# Fitting a minibinder to a strand and its flanking helices on an SDR oxidoreductase

An exposed β-strand poses two chemical problems at once: its backbone needs hydrogen-bond partners, and the surface around it needs side chains of matching size and polarity. Here the strand belonged to an SDR family NAD(P)-dependent oxidoreductase from Actinomycetes, and it lay among helices that were largely hydrophobic but carried a few charges.

Target sequence: MVRWRTHRVPPANLQPQLDFYLHGAIHAVRQVVPDMITARTGTILVTTGGGSVSPVPALANITLAAAGLRNWTLNLHNELKPHNIYVAHIAISAWIGAGHPDAAPDVIAWAYTDLYETRTEPELHYVALDSRA

Starting binder, 67 residues: MLKFVFPFFTLSIEIDDDGRLRIRLESVDFDDFDFFNFVIIITNDKIRVFFFDEDKNSYKYAARVFD

Here is the predicted structure of the unmutated complex.
Amino acid sequence: MVRWRTHRVPPANLQPQLDFYLHGAIHAVRQVVPDMITARTGTILVTTGGGSVSPVPALANITLAAAGLRNWTLNLHNELKPHNIYVAHIAISAWIGAGHPDAAPDVIAWAYTDLYETRTEPELHYVALDSRA
Amino acid sequence: MLKFVFPFFTLSIEIDDDGRLRIRLESVDFDDFDFFNFVIIITNDKIRVFFFDEDKNSYKYAARVFD
């Protein structure tokens, strides 16, 4: 994956990020949504890195595509709610398993369980980074 | 327990002692902020996972679980 700083991103080189991060996820969801609507049941959990929510200037091409997927997912949450389908976006700002107590896989897993069971919030920004204060 | 092993992390799905669905993310090796997109789709009888691997153009991985 080619990484581009914000001021250096050529427009033509954004297309691979859009194709892989954004269009791929949309295509996968489109394959299952008609059957879920018919069955009036299901849960769709879309995970991105935290760059979808909090800008990362050194990764502008990757985070741009992730921000697009985030917005699309939030729209889908509203659109599918009348069909009894729960959709949520999870943005992870954590080095998973690297020592921060809230970044432990078991701890992060409870956040997914809570979303799945409660079926209300369209988005969770899970942050487990050093606060520096 | 069902495991989905990806190049840089493992996704584990299990039913705990209370009968609750647990979805775990495990990190293996990351250099910087690792941005990955994956989609978990859960219906009454199966779980699907789609992951877009940077080693493949437009790659997907899907696995199914039946109860």
């Amino acid at each position: 994956m080619v990484r581009w700083r914000t001021h250096r991103v050529p427009p033509a080189n954004l297309q691979p990020q859009l194709d892989f991060y954004l269009h791929g996820a949309i295509h996968a969801v489109r394959q299952v949504v008609p059957d879920m609507i018919t069955a009036r049941t299901g849960t769709i959990l879309v995970t991105t890195g935290g760059g979808s929510v909090s800008p990362v200037p050194a990764l502008a091409n990757i985070t741009l595509a992730a921000a697009g997927l985030r917005n699309w997912t939030l729209n889908l949450h509203n659109e599918l709610k009348p069909h009894n389908i729960y959709v949520a976006h999870i943005a992870i700002s954590a080095w998973i398993g690297a020592g921060h107590p809230d970044a432990a896989p078991d701890v992060i897993a409870w956040a997914y369980t809570d979303l799945y069971e409660t079926r209300t919030e369209p988005e969770l920004h899970y942050v487990a980074l050093d606060s520096r204060a | 327990m069902l495991k989905f092993v990806f190049p840089f992390f493992t996704l584990s799905i299990e039913i705990d002692d209370d009968g609750r669905l647990r979805i775990r993310l495990e990190s293996v090796d990351f250099d910087d902020f690792d941005f990955f997109n994956f989609v978990i789709i859960i219906t009454n009888d199966k779980i699907r996972v789609f992951f877009f691997d940077e080693d493949k153009n437009s790659y997907k991985y899907a696995a199914r679980v039946f109860d």

The binder's fourth strand paired with target residues Thr43 to Thr47, while its third lay along the target helix running from Pro105 to Glu117. All structures and binding outcomes here were predicted by computer, not measured. Each variant was made from, and compared with, the best design so far, and every swap was in the binder.

## 1. Ile40Val

Ile40Val ranked better and was carried forward. Both residues made the same backbone hydrogen bond from the fourth strand to target Leu45. Elsewhere, binder Phe36 gained packing on target Ile92, while hydrogen bonds to target Tyr21 were lost. The smaller side chain may have let the strand settle differently, but the contacts gave no clear explanation.

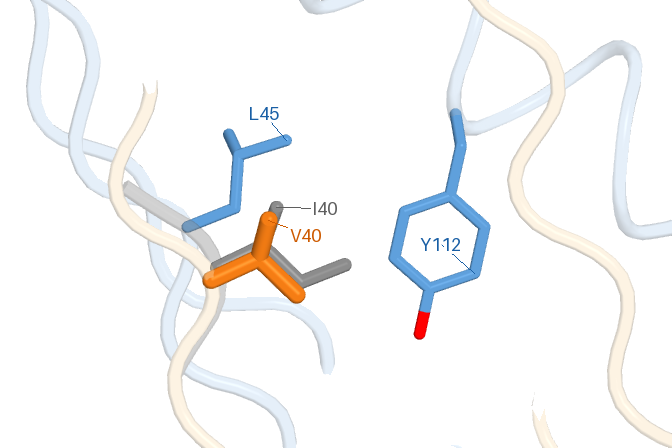
Ile40Val near target Leu45 and Tyr112, with the old side chain gray, the new one orange and target residues blue. Dashes in these pictures mark polar contacts in a single prediction; the text follows the consensus of the predictions, so the two can differ.

## 2. Leu25Ser/Val40Asn

Leu25Ser/Val40Asn was predicted to bind far worse, and the binder could not be placed reliably. Leu25 had rested on target Ile96, and Val40 had paired with target Leu45. Serine offers little hydrophobic surface and asparagine is a poor strand former, so either could have been responsible.

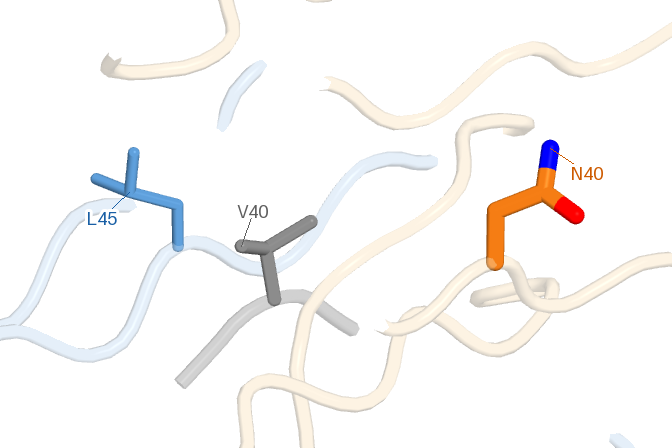
Val40Asn beside target Leu45, with the variant laid onto the earlier design's pose.

## 3. Phe35Asp/Phe52Leu

Phe35Asp/Phe52Leu was predicted to be neutral and was not kept. In the loop before the fourth strand, Asp35 traded packing on target Met1, Arg3 and Ile62 for a salt bridge with Arg3. On the fifth strand, Leu52 still touched target Phe20 and added Tyr21. Gains and losses may have cancelled.

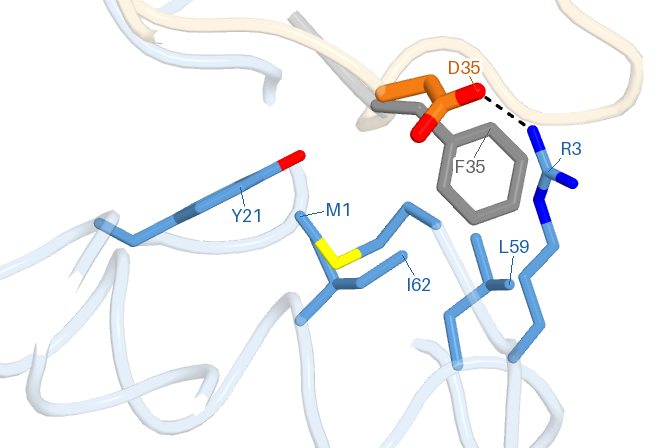
Phe35Asp among target Met1, Arg3, Tyr21, Leu59 and Ile62.

## 4. Arg24Phe/Leu25Tyr

The third-strand pair Arg24Phe/Leu25Tyr ranked worse. Phe24 lay against target Asp106 and Ala109 but gave up arginine's salt bridge to Asp106. Tyr25 kept target Ile96, reached Ile108 and hydrogen-bonded to Tyr112. The added contacts evidently did not compensate, though the two swaps could not be separated here.

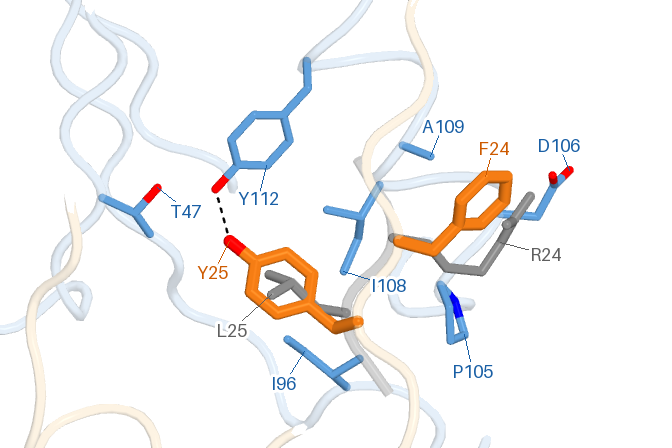
Arg24Phe/Leu25Tyr with target Ile96, Asp106, Ile108, Ala109 and Tyr112.

## 5. Leu21Ala/Glu26Arg

Leu21Ala/Glu26Arg was predicted to be strongly deleterious, leaving no trustworthy model of the complex. Leu21 had packed against target Tyr116 and made a backbone hydrogen bond to Thr113, while Glu26 had touched target Pro105. Trimming leucine probably removed useful packing, although the charge reversal may also have contributed.

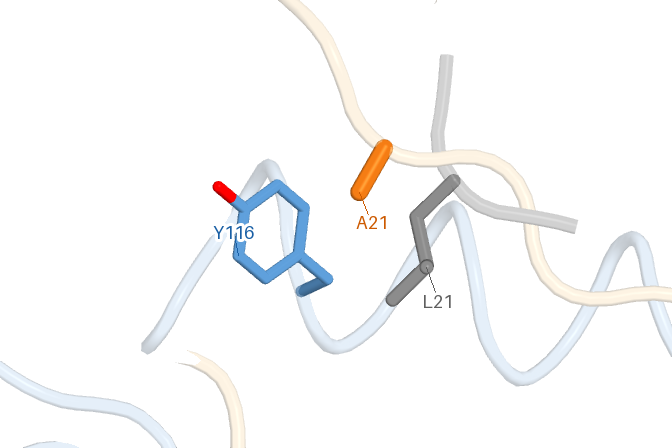
Leu21Ala next to target Tyr116.

## 6. Asp32Arg/Asn37Ile

With Asp32Arg/Asn37Ile, the ranking was essentially unchanged, and neither swap was kept. Loop residue 32 lost its salt bridge to target Arg3 and now only grazed it, as might be expected of like charges. Ile37 extended asparagine's packing on target Tyr21 to Thr48, Ala66 and Leu69, perhaps offsetting that loss.

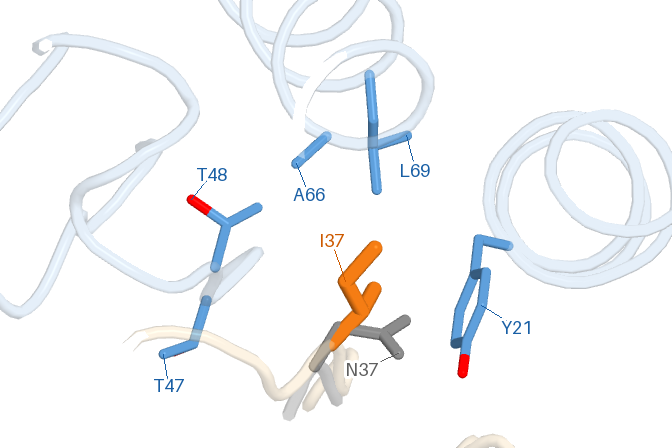
Asn37Ile among target Tyr21, Thr48, Ala66 and Leu69.

## 7. Phe33Leu/Ile42Asn

Phe33Leu/Ile42Asn ranked far worse. Loop residue 33 stayed on target Ala94 but moved from Trp95 to Ile96. Asn42 preserved the backbone pairing with target Thr43, yet lost isoleucine's packing on Thr43 and Tyr116. A small polar amide seemed a poor partner for that aromatic ring, although neither swap was isolated.

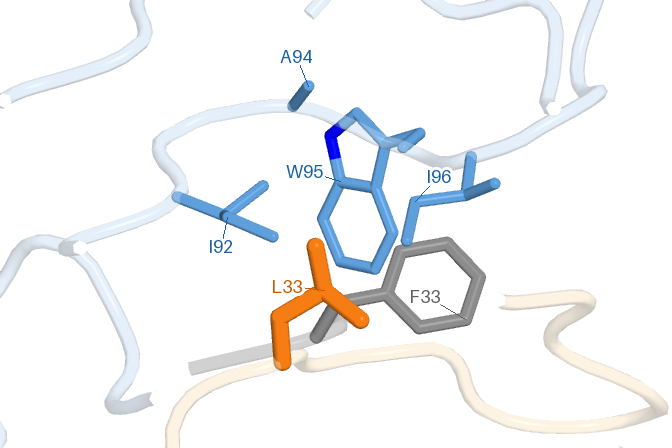
Phe33Leu beside target Ile92, Ala94, Trp95 and Ile96.

## 8. Asn37Asp

Asn37Asp made no appreciable difference to predicted binding and was set aside. Aspartate, nearly identical to asparagine in shape, remained against target Tyr21 and also touched Thr48. The new charge formed no salt bridge and appeared simply to be tolerated.

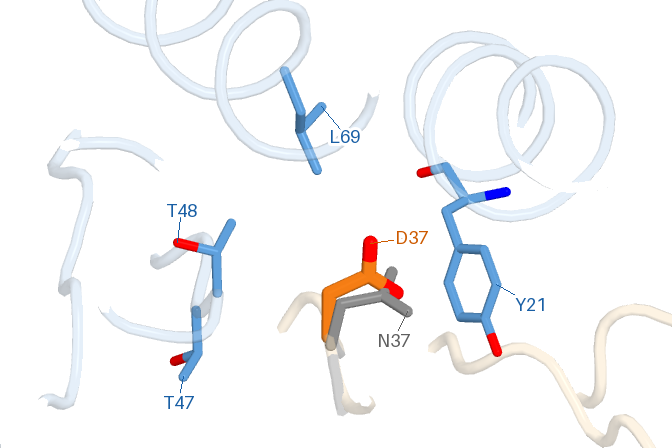
Asn37Asp near target Tyr21, Thr47, Thr48 and Leu69.

## 9. Glu54His

Glu54His was predicted to strengthen binding, and this variant became the best design so far. In the loop after the fifth strand, glutamate had touched only target Met1. Histidine hydrogen-bonded to target Gln17 and packed against Tyr21 and Ile62. A ring with polar nitrogens plausibly suited this mixed patch better than a carboxylate did.

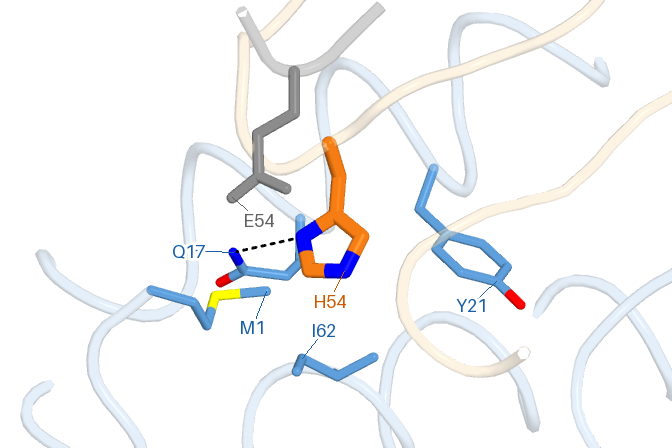
Glu54His with target Met1, Gln17, Tyr21 and Ile62.

## 10. Phe33Glu

Phe33Glu ranked about the same and was not adopted. Phenylalanine had by then shifted onto target Thr47, Thr48, Gly49 and Ile92, whereas glutamate merely brushed Leu59. Binder Phe36 picked up target Ile92 and Ile96 and a backbone hydrogen bond to Thr48, so the loop apparently compensated. This tolerance cast suspicion on Ile42Asn in variant 7.

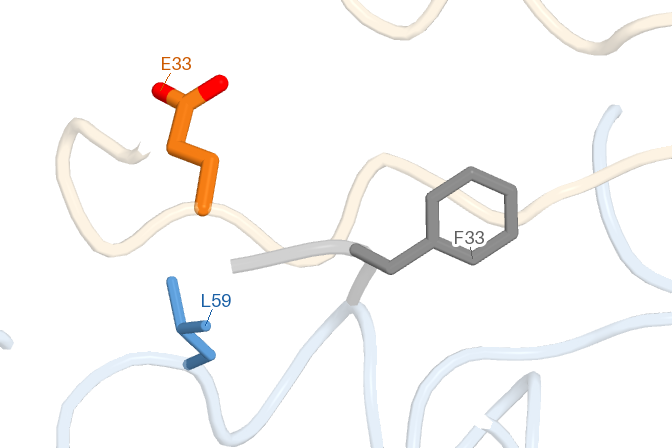
Phe33Glu near target Leu59, with the old binder laid onto the new pose.

## 11. Ile23Val/Asn37Asp

Ile23Val/Asn37Asp was predicted to be beneficial, and both swaps were carried forward. Val23, on the third strand, kept isoleucine's contact with target Tyr112. Asp37 hydrogen-bonded to target Tyr21 itself, where asparagine had bonded to its backbone, and gave up Thr48 and Leu69. Binder Phe33 moved onto target Ser93, Trp95 and Leu129. Asn37Asp alone had been neutral, but that was before His54, so the gain could not be assigned to either swap.

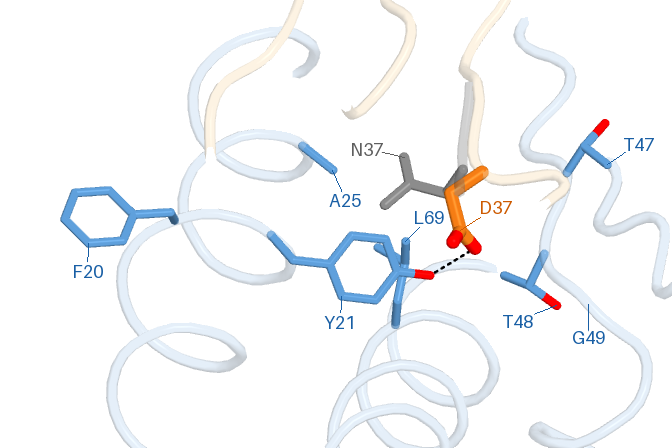
Asn37Asp with target Phe20, Tyr21, Thr48 and Leu69.

## 12. Val23Phe/Phe38Leu

Predicted binding was far worse with Val23Phe/Phe38Leu. Both original side chains had packed on target Tyr112. Phe23 kept that contact and added Ala109, while Leu38 retained its backbone pairing with target Thr47 but lost packing on Thr47 and Tyr112. A ring at position 23 apparently could not replace the one at 38, and may have added crowding.

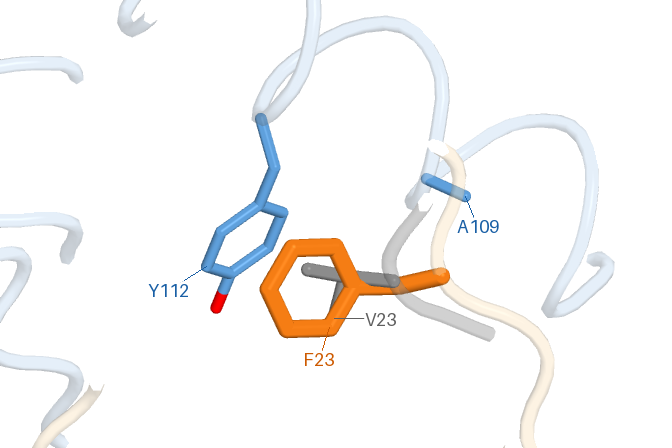
Val23Phe against target Ala109 and Tyr112.

## 13. Arg24Glu

Arg24Glu was predicted to weaken binding sharply. Arginine had packed on target Pro105 and formed a salt bridge with Asp106, but glutamate scarcely reached either. Binder Arg20 also lost packing on target Trp110 and Thr113. Replacing an attractive charge pair with a repulsive one probably loosened the strand's hold on the helix.

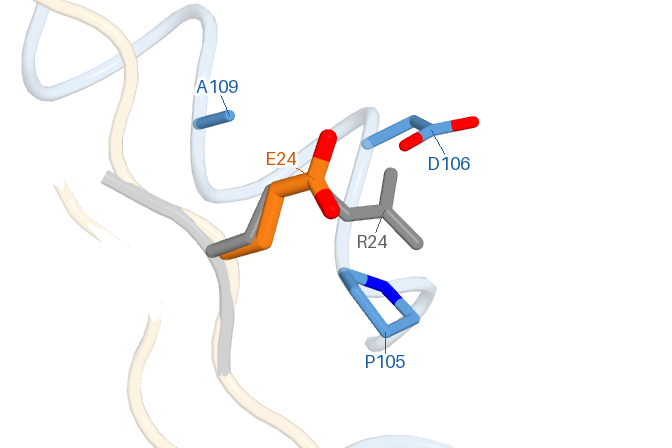
Arg24Glu facing target Pro105, Asp106 and Ala109.

## 14. Val39Ile

Val39Ile was predicted to be neutral, so valine stayed. On the fourth strand, isoleucine kept the contact with target Val46 and reached Ala25 and Val29 as well. There seemed to be room for the extra carbon, but no reward for filling it.

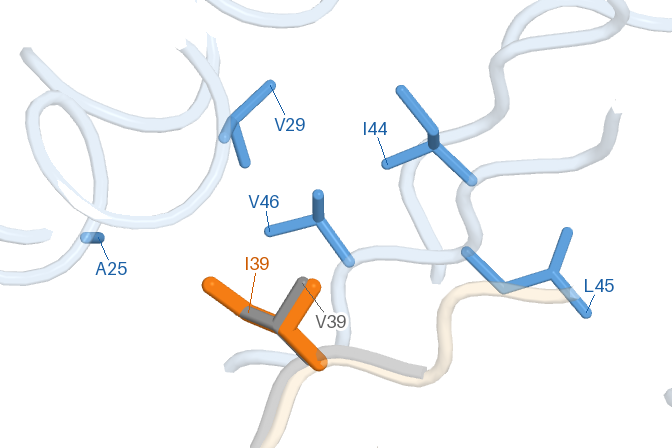
Val39Ile among target Ala25, Val29 and Val46.

## 15. Leu25Tyr

On its own, Leu25Tyr ranked worse. Tyrosine still packed on target Ile96 and added Ile108, but lacked the hydrogen bond to Tyr112 seen in variant 4. Binder Glu26 lost target Pro105 in both variants, suggesting that the larger ring nudged this end of the strand out of place.

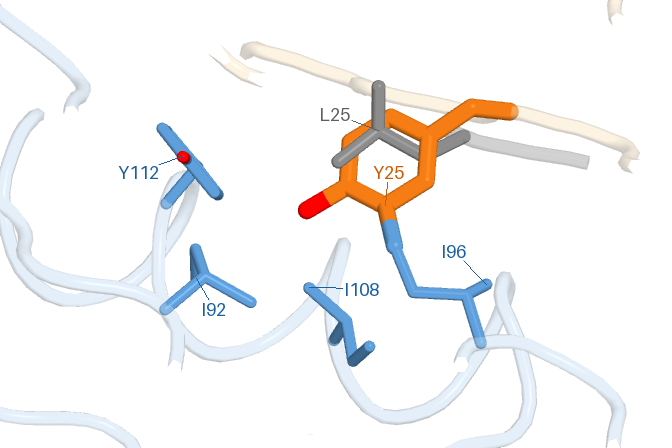
Leu25Tyr beside target Ile96, Ile108 and Tyr112.

## 16. Val39Ile/Ser58Glu

Val39Ile/Ser58Glu left the ranking much as it was and was not retained. Ile39 again added target Ala25 and Val29 to its contact with Val46. Position 58, on the sixth strand, had no consistent contact with the target as either serine or glutamate, which probably explained its indifference to charge.

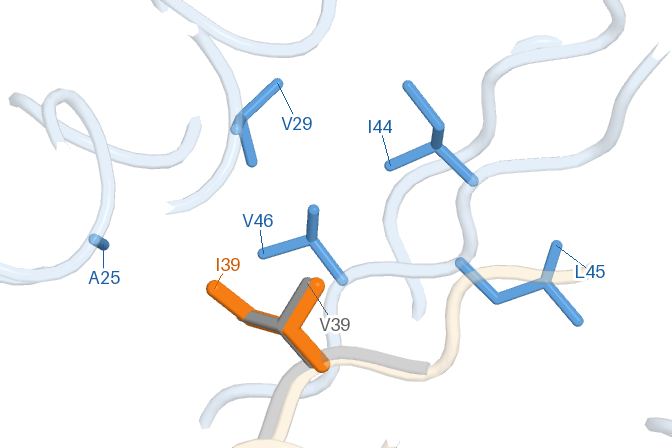
Val39Ile with target Ala25, Val29 and Val46.

## 17. Phe38Tyr

Phe38Tyr was predicted to be severely deleterious, and no reliable binding pose emerged. Phenylalanine had paired with the backbone of target Thr47 and packed against Thr47 and Tyr112. Only a hydroxyl was added, so the likely cause was a snug, nonpolar space with no room or partner for it.

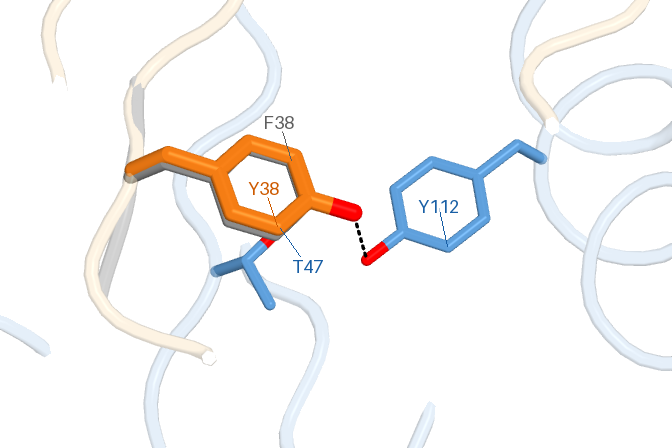
Phe38Tyr near target Thr47 and Tyr112.

## 18. Arg24Phe

Arg24Phe alone ranked far worse. The ring packed on target Asp106 and Ala109, but the salt bridge and the Pro105 contact disappeared. Together with Arg24Glu, this suggested that the positive charge itself mattered. The milder loss in variant 4, made on an earlier design and with Tyr25, showed that such penalties did not simply add.

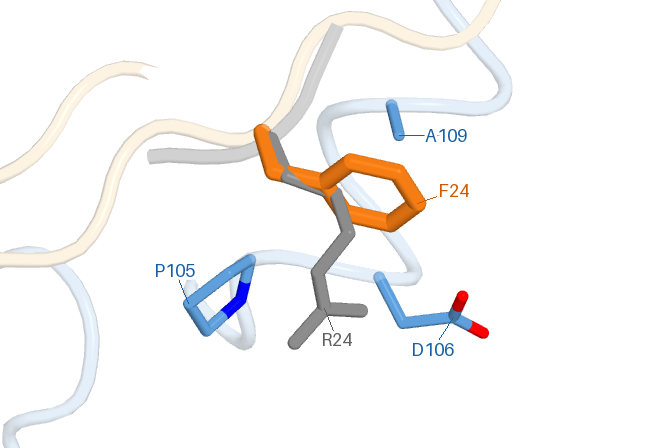
Arg24Phe against target Pro105, Asp106 and Ala109.

## The final design and what the target favored

The best design overall was variant 11, carrying Ile23Val/Asn37Asp/Ile40Val/Glu54His. It ranked far better than the start, and its interface was predicted with confidence.

Final sequence: MLKFVFPFFTLSIEIDDDGRLRVRLESVDFDDFDFFDFVVIITNDKIRVFFFDHDKNSYKYAARVFD

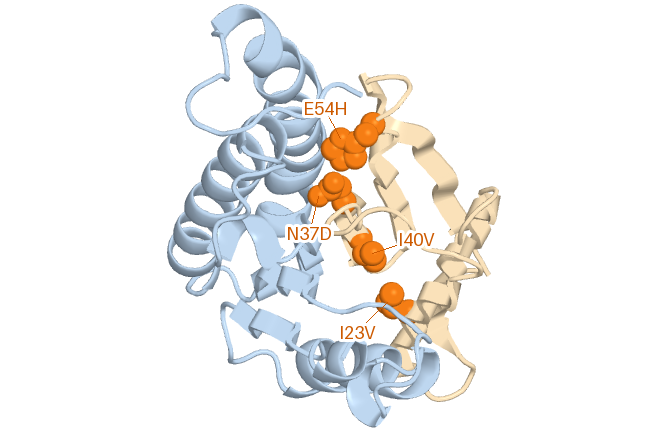
The final complex, with the target pale blue, the binder pale orange and side chains that differ from the start as orange spheres.

The predictions favored a binder strand whose positions 38, 40 and 42 paired with target Thr47, Leu45 and Thr43. Along it they preferred phenylalanine at 38 against target Tyr112, valine at 40 and, less certainly, a hydrophobic residue at 42 against target Tyr116. On the neighboring strand, they favored arginine at 24 opposite target Asp106 and leucine at 25 on target Ile96. Evidence for leucine at 21, valine at 23 and aspartate at 37 rested on paired swaps. Histidine was preferred at 54, where it finally packed on target Met1 and Ile62, without the earlier bond to Gln17.

Binder positions 33, 39 and 58 tolerated the swaps tried, as did 32, 35 and 52 within pairs. The predictions argued against losing the positive charge at 24, adding a hydroxyl at 38 or placing a bulky ring at 25, and more tentatively against polar residues at 40 and 42. Larger side chains that merely touched more of the target brought no predicted gain.